# Mutating a minibinder against a flavodoxin-like domain

The target was a flavodoxin-like domain-containing protein from Candidatus Bipolaricaulota, and the binder was a helical miniprotein of 87 residues.

Target sequence: MKTAVVYYSRFGTTRIVATALAQELGAEVREIKAVRECGFMGMGFRSVFGIRMPIRPMNLDFAGVERVVLCTPIWAGKPANPARTFLQEAKLEGKKLAIAFTTGGGETGPALEAVRKLAAGKGVEVKLLGAIVTRNKDEGKLRAEGKGLAGKLAG

Starting binder: ESLEEYAERLLAENPDDGEGLDELAAEARERFPDAAAEETARTIFAAAARTGDRRFRRVVREVKEDMDFPFDISDEEAERIFERALR

Co-folded model of the target and the binder:
Amino acid sequence: MKTAVVYYSRFGTTRIVATALAQELGAEVREIKAVRECGFMGMGFRSVFGIRMPIRPMNLDFAGVERVVLCTPIWAGKPANPARTFLQEAKLEGKKLAIAFTTGGGETGPALEAVRKLAAGKGVEVKLLGAIVTRNKDEGKLRAEGKGLAGKLAG
Amino acid sequence: ESLEEYAERLLAENPDDGEGLDELAAEARERFPDAAAEETARTIFAAAARTGDRRFRRVVREVKEDMDFPFDISDEEAERIFERALR
Repeated sequence: MKTAVVYYSRFGTTRIVATALAQELGAEVREIKAVRECGFMGMGFRSVFGIRMPIRPMNLDFAGVERVVLCTPIWAGKPANPARTFLQEAKLEGKKLAIAFTTGGGETGPALEAVRKLAAGKGVEVKLLGAIVTRNKDEGKLRAEGKGLAGKLAG
Repeated sequence: ESLEEYAERLLAENPDDGEGLDELAAEARERFPDAAAEETARTIFAAAARTGDRRFRRVVREVKEDMDFPFDISDEEAERIFERALR
């Protein structure tokens, strides 16, 4: 199945997970970049108050791709704001969408529901691939866990 | 009445176990429609910090616990970061 991995990463941990997953799948990779990155307070503040974060121009067309895997941190019970902007703007109609979360250790349910609400407006199937706790893990562990998510797509 | 004065009044009039700061910010946006959403939210949040409103600490702790940091920080350190950023 032709697959693209799309990710947003503020602290680098999601990038490690997403790139390890993409390498295991032989998938292309697309990075979501916010127009303006903020420090800890700014990112958290915007997450809690639901303030939209514009993303830099990127290829939002998935012609020729059957499945998109979105890797995003969870912030304040929701996907990171730039990843939410991606979901709102991307041409995902008719595609399979899988979600992999990175988290400091919180619950994933509200974030998955938020993704499903955005996807329902586009008629897109959503599969939760999994969640990886990033706290106190080195790059080797994060890569291993990212690679492990590929097995979830195979069955 | 300025946005800052309204924010303090809004916090004082609403119990801190009721509406959250995000909901109060939405009310302030209705009252001050020309203010940017970020400015309104920042003003409410800063007013909560200045007045010792417990909702400030609730927001700070929510962010600290949910963010995908590779390491831990304390409640007190997170509060100091937020207070400094609001200046």

The site had a hydrophobic part and a more polar one. On and beside a target helix, Phe40, Met41, Phe45, Val48, Phe49 and Ile51 offered nonpolar surface to binder helices 2 to 5. Nearby, the end of binder helix 4 and the loop after it met target Phe11, Thr13, Pro73, Trp75, Ala76, Gly77 and Arg135, often through hydrogen bonds. Both chains had a phenylalanine at position 45.

All structures were predicted, and every verdict on binding came from evaluating those modelled interfaces, with nothing measured.

## Trial 1: Glu62 to Ser

Binder Glu62, on helix 4, only grazed target Ala76. Taken on its own, its mutation to Ser appeared to favor binding in the prediction, and the variant became the running best.

Ser62 lay lightly against target Ala76 and Gly77. Binder Asp66 gained contact with target Ile74, and the backbone of binder Met67 hydrogen-bonded to that of target Gly104, although binder Asp68 lost target Phe11. A shorter, uncharged side chain may have let the end of the helix settle closer to the target loops.

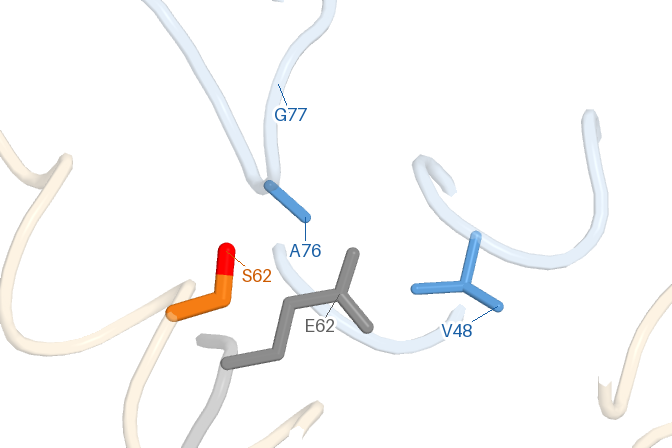
Binder Glu62 to Ser near target Val48, Ala76 and Gly77, with the old side chain in gray, the new one in orange and target residues in blue. Here and below, any dashes link polar atoms that lie close in one sampled model; the text counts only contacts that most of the models share.

## Trial 2: Phe45 to Trp

Binder Phe45, on helix 3, rested against target Met41, Phe45 and Phe49. For the Trp variant, the predicted strength of binding shrank, and Phe was kept.

Trp45 still met both target phenylalanines but exchanged Met41 for Gly44. Farther off, binder Asp68 lost hydrogen bonds to target Thr13 and Thr14. The larger indole ring probably sat differently in the same space and disturbed the fit elsewhere.

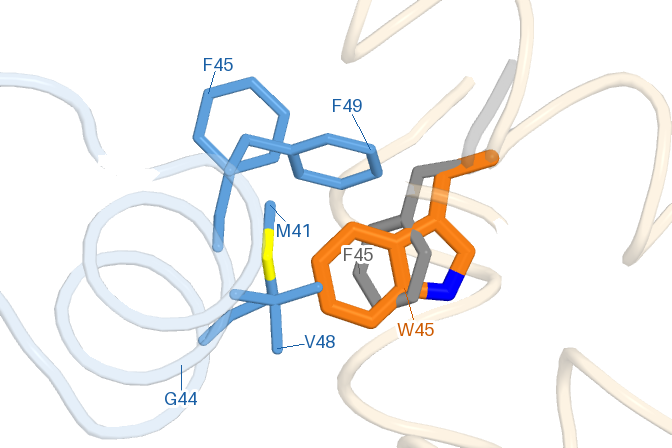
Binder Phe45 to Trp among target Met41, Gly44, Phe45, Val48 and Phe49.

## Trial 3: Ala41 to Glu

Binder Ala41, also on helix 3, lay against target Phe45 and Phe49. The effect of Glu on predicted binding was strongly detrimental, and the mutation was dropped.

The complex could not be modelled reliably, so there were no new contacts to read. A methyl group suits a tight space against aromatic rings, whereas glutamate likely brought both excess length and a charge that is costly to bury.

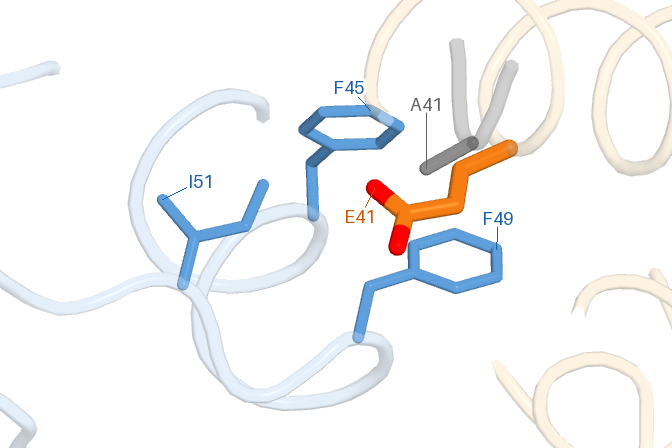
Binder Ala41 to Glu beside target Phe45, Phe49 and Ile51.

## Trial 4: Phe45 to Gln and Phe69 to Met

Binder Phe45 sat among target Met41, Phe45 and Phe49. Binder Phe69, in the loop, touched target Phe11 and Phe40 and made a backbone hydrogen bond to Thr134. Taken together, Gln45 and Met69 appeared to disfavor binding in the model, and the running best stood.

Again the binder's placement was uncertain. A polar amide is a plausible misfit in the hydrophobic cluster around position 45, but this trial could not separate the two mutations.

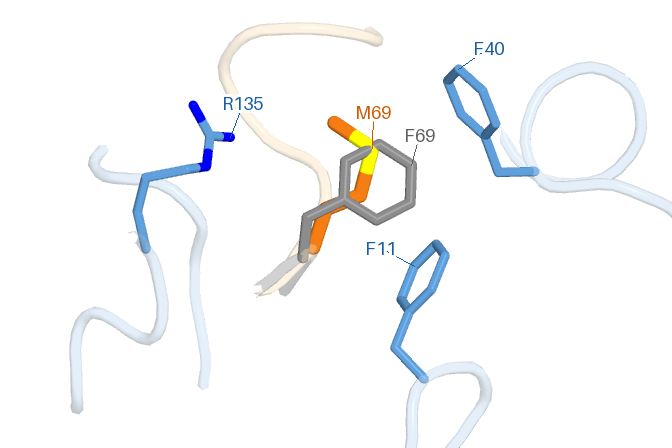
Binder Phe69 to Met near target Phe11, Phe40 and Arg135.

## Trial 5: Met67 to Ser and Phe69 to Met

Binder Met67, in the loop, contacted target Phe40, Met43 and Trp75 and bonded to Gly104 through its backbone. It was mutated along with Phe69, the neighbor of target Phe11 and Phe40. For this double variant, the predicted strength of binding grew greatly, making it the running best.

Ser67 gave up the nonpolar contacts, kept the Gly104 bond and added a backbone hydrogen bond to target Arg135. Met69 retained Phe11 and Phe40 but lost Thr134. On helix 4, binder Val63 moved from target Gly44 to Met43, and binder Val59 reached Gly44. Binder Glu38 lost its salt bridge to target Arg46.

A less bulky loop may have seated better, though neither mutation could be credited alone. Since Met69 was tolerated here, Gln45 became the likelier cause of the previous result.

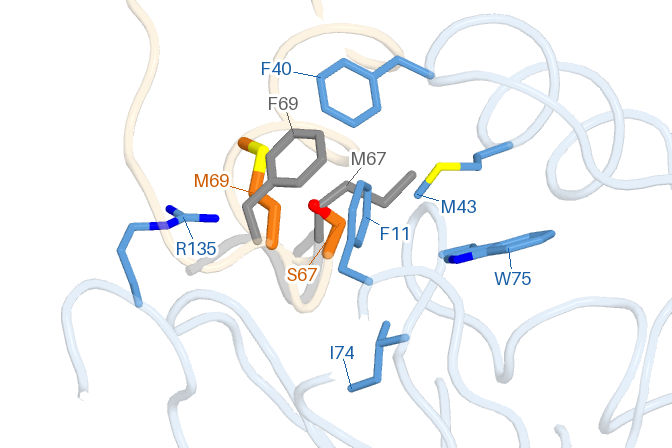
Binder Met67 to Ser and Phe69 to Met with target Phe11, Phe40, Met43, Ile74, Trp75 and Arg135.

## Trial 6: Val63 to Phe

Binder Val63, on helix 4, now leaned on target Met43. The effect of Phe on modelled binding was highly detrimental, so Val stayed.

The ring reached target Phe40, Met43, Gly44, Trp75 and Ala76, and the salt bridge from binder Glu38 returned. However, binder Phe45 lost target Met41, binder Val59 lost Gly44, and binder Glu65 lost a backbone bond to Gly105. The ring probably acted as a wedge, making its own contacts at the expense of its neighbors'.

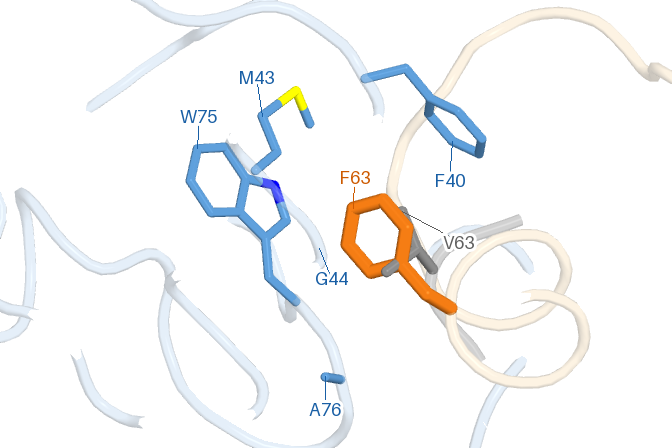
Binder Val63 to Phe among target Phe40, Met43, Gly44, Trp75 and Ala76.

## Trial 7: Leu86 to Pro

Binder Leu86, near the end of helix 5, covered target Met41. Taken on its own, Pro appeared to disfavor predicted binding sharply, and it was not kept.

Pro86 made no consistent contact with the target, and binder Ile73 lost target Phe40. Proline lacks both leucine's reach and the backbone NH that a helix needs, so lost packing and a distorted helix end may both have contributed.

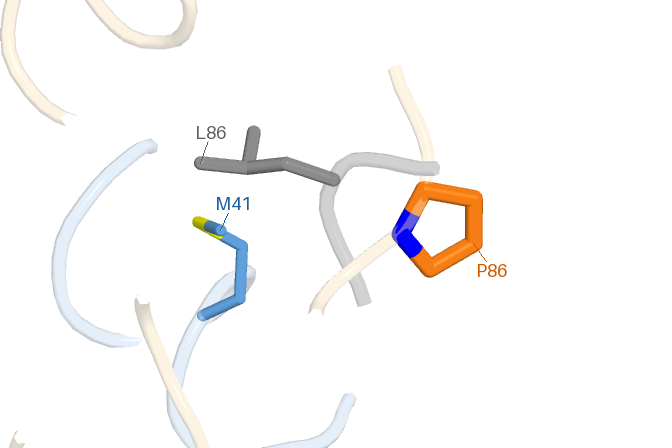
Binder Leu86 to Pro beside target Met41.

## Trial 8: Asp66 to Ser

Binder Asp66, at the end of helix 4, touched target Ile74 and hydrogen-bonded to the backbone of Gly77, while its own backbone bonded to Thr103 and Gly104. For the Ser variant, the expected strength of binding shrank, and Asp remained.

Ser66 kept Ile74 and bonded to the backbone of target Ala76, but the links to Gly77, Thr103 and Gly104 disappeared. A carboxylate is well suited to accepting hydrogen bonds from backbone NH groups, and the shorter hydroxyl side chain seemed only a partial substitute.

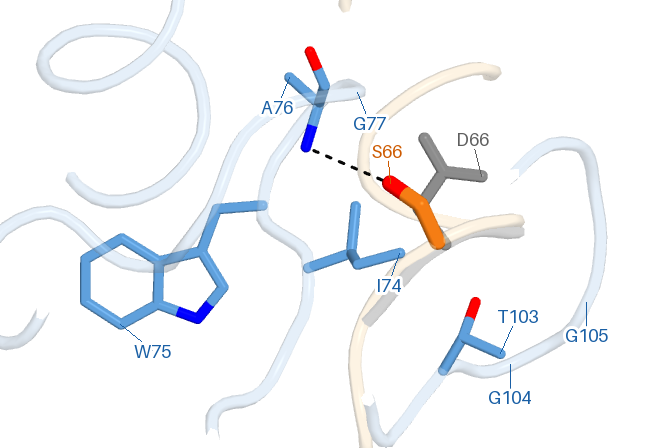
Binder Asp66 to Ser near target Ile74, Trp75, Ala76, Gly77, Thr103, Gly104 and Gly105.

## Trial 9: Asp66 to Ile

The same binder aspartate, with its Ile74 contact and its bonds to target Gly77, Thr103 and Gly104, was next mutated to Ile. The predicted effect on binding was severely detrimental, and the running best was unchanged.

Ile66 made none of those bonds and lay against target Phe40, Met43 and Trp75 instead. The pose shifted: binder Ser67 met target Thr102 and Thr103, while binder Phe45 lost Met41 and Val59 lost Gly44. Together with the Ser result, this suggested that Asp66 held the binder in register, a job that serine did partly and a nonpolar side chain could not do.

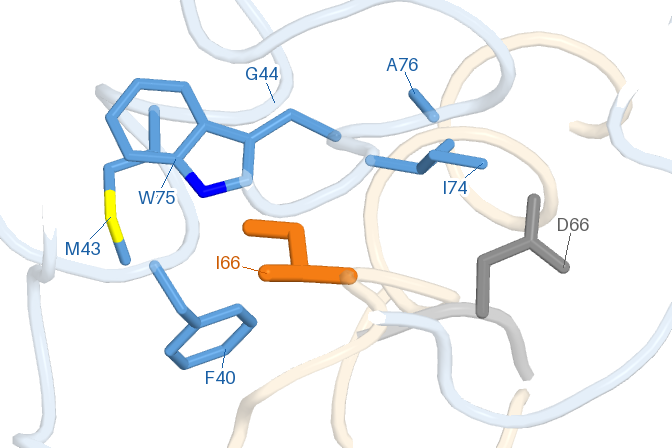
Binder Asp66 to Ile, with the old binder laid onto the new pose, near target Phe40, Met43, Gly44, Ile74, Trp75 and Ala76.

## Trial 10: Glu38 to Tyr and Phe71 to Trp

Binder Glu38, on helix 3, lay against target Phe45 and Ile51, and binder Phe71, in the loop, made a backbone hydrogen bond to target Arg135. Taken together, Tyr38 and Trp71 appeared to disfavor binding in the prediction, and neither was carried forward.

Tyr38 kept target Phe45 but lost Ile51, while Trp71 made only the same backbone bond. The larger rings found no new partners. Losing Ile51 may have mattered, but either mutation could have been responsible.

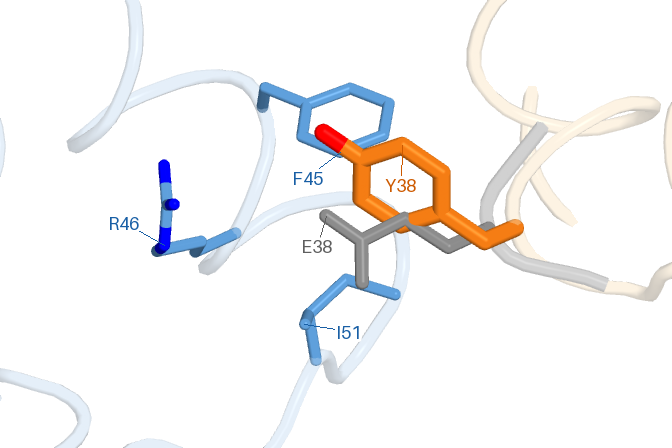
Binder Glu38 to Tyr near target Phe45, Arg46 and Ile51.

## Trial 11: Ile73 to Arg

Binder Ile73, in the loop before helix 5, touched target Phe40. For the Arg variant, the predicted strength of binding grew, and it became the running best.

Arg73 had no lasting contact with the target. Binder Pro70 and Asp72 also lost hydrogen bonds to target Asn136, and Asp72 no longer lay against Arg135. These changes did not explain the gain. Arginine may simply have suited a partly exposed position in an acidic loop.

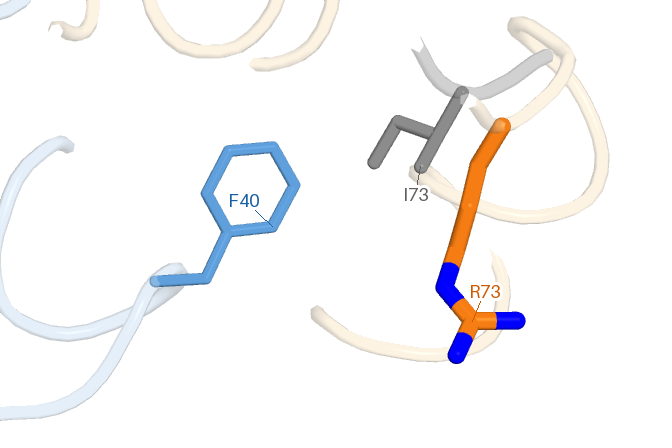
Binder Ile73 to Arg near target Phe40.

## Trial 12: Ile44 to Val

Binder Ile44, on helix 3, just brushed target Phe49. The effect of Val on predicted binding was about neutral, and Ile was retained.

Val44 fell out of regular contact with the target. That marginal touch probably contributed little, and valine preserved the branched, nonpolar character of the position.

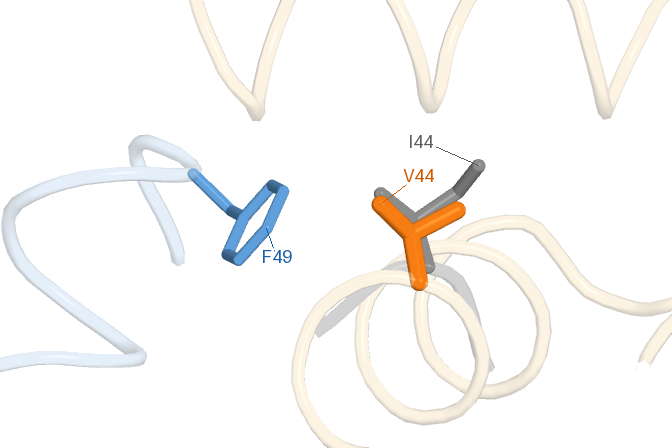
Binder Ile44 to Val near target Phe49.

## Trial 13: Phe45 to Trp

Binder Phe45 still contacted target Met41, Phe45 and Phe49, and Trp was now tried with Ser67, Met69 and Arg73 in place. Taken on its own, it appeared to disfavor predicted binding heavily, and Phe again stayed.

As before, Trp45 traded target Met41 for Gly44. This time binder Glu38 lost target Ile51, while binder Asp66 gained a backbone bond to Thr103. The same trade in both backgrounds suggested a space that fitted a phenyl ring better than an indole.

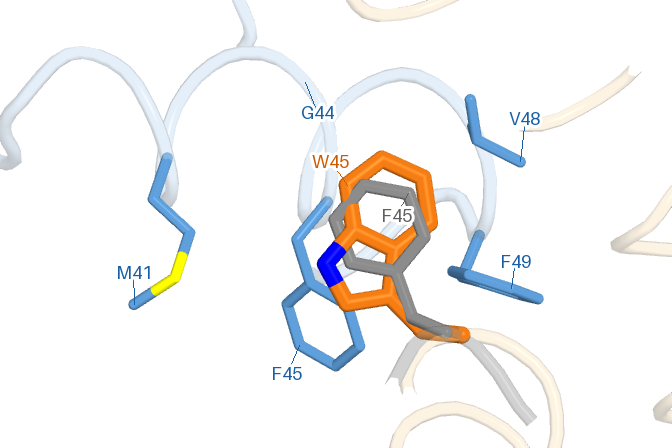
Binder Phe45 to Trp with target Met41, Gly44, Phe45, Val48 and Phe49.

## Trial 14: Ile81 to Leu and Ala85 to Leu

On helix 5, binder Ile81 by now had no regular target partner, and binder Ala85 touched target Met41. For the double Leu variant, the computed strength of binding shrank greatly, and it was discarded.

Leu81 stayed clear of the target, and Leu85 reached only Met41. Binder Val63 lost target Ala76, and binder Asp66 lost its backbone bond to Gly104. Extra bulk at 85 may have pushed the binder away, though altered internal packing at 81 could not be excluded.

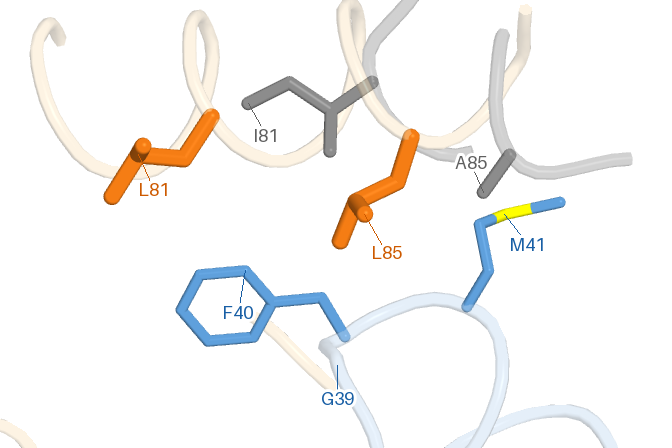
Binder Ile81 to Leu and Ala85 to Leu near target Gly39, Phe40 and Met41.

## Trial 15: Ala78 to Leu

Binder Ala78, on helix 5, made no persistent target contact in the running best. The effect of Leu on modelled binding was markedly detrimental, so Ala was kept.

Leu78 and binder Arg73 both reached target Phe40, but binder Val63 lost target Ala76. Crowding around Phe40 may have eased helix 4 out of position.

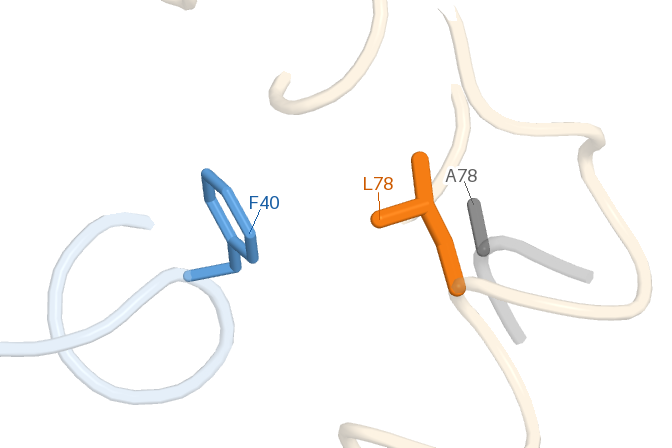
Binder Ala78 to Leu beside target Phe40.

## Trial 16: Asp22 to Pro

Binder Asp22, on helix 2, lay against target Phe49. Taken on its own, Pro appeared to disfavor binding in the model, and Asp was retained.

Pro22 kept Phe49 and added target Val48, so the contacts did not account for the decline. Proline may have strained the helix that presented binder Leu21 and Ala25 to Phe49.

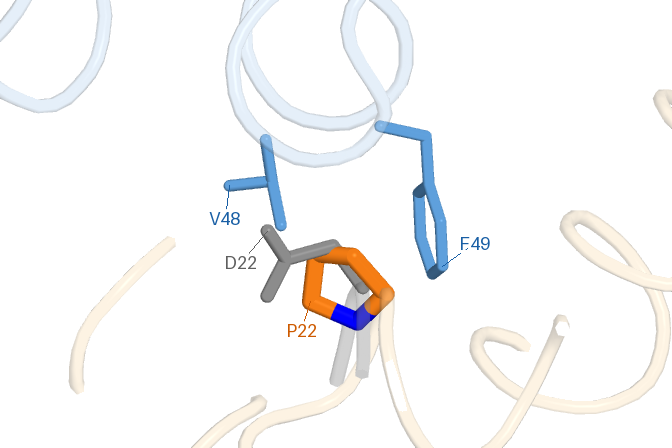
Binder Asp22 to Pro near target Val48 and Phe49.

## The resulting design

The best design came from trial 11 and carried Glu62 to Ser, Met67 to Ser, Phe69 to Met and Ile73 to Arg. It was predicted to bind far better than the starting binder, and its interface was modelled with confidence.

Final binder: ESLEEYAERLLAENPDDGEGLDELAAEARERFPDAAAEETARTIFAAAARTGDRRFRRVVRSVKEDSDMPFDRSDEEAERIFERALR

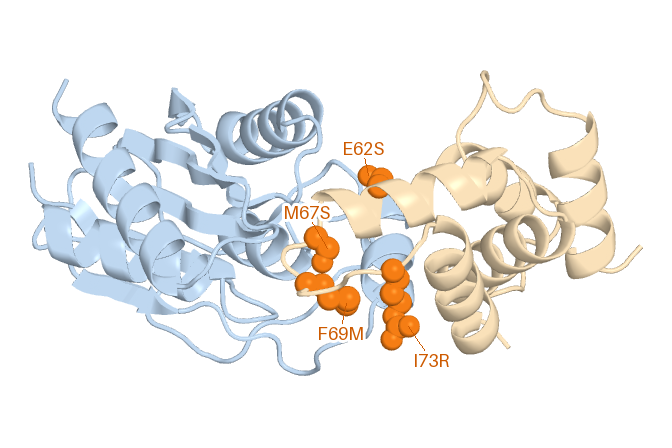
The whole final complex, with the target in pale blue, the binder in pale orange and the side chains that differ from the start as orange spheres.

## What this target wants from a binder

The predictions favored a close, uncrowded nonpolar fit along the target helix. Binder Phe45 served target Met41, Phe45 and Phe49 better than Trp did, and small Ala41 suited the space against the target's rings. Binder Leu86 covered Met41 alongside Phe82 and Ala85, while compact Val63 met Phe40 and Ala76. Binder Leu21, Ala25 and Val59 completed this face but were never varied.

At the target loops, the models favored precise hydrogen bonding. Binder Asp66 engaged the backbone of target Gly77 and Gly104 and outperformed both Ser and Ile. Binder Asp68 bonded to target Thr13 and Thr14, and Asp72 paired with Arg135, though neither was tested by mutation. Around these anchors, the predictions preferred Ser62, the combination of Ser67 with Met69 against target Phe11 and Phe40, and Arg73, which needed no direct contact.

They disfavored a buried charge at binder position 41, larger side chains at 45, 63 and 78, and proline at helical positions 22 and 86. Added hydrophobic contact repeatedly came with weaker predicted binding, often as the binder lost its hold elsewhere.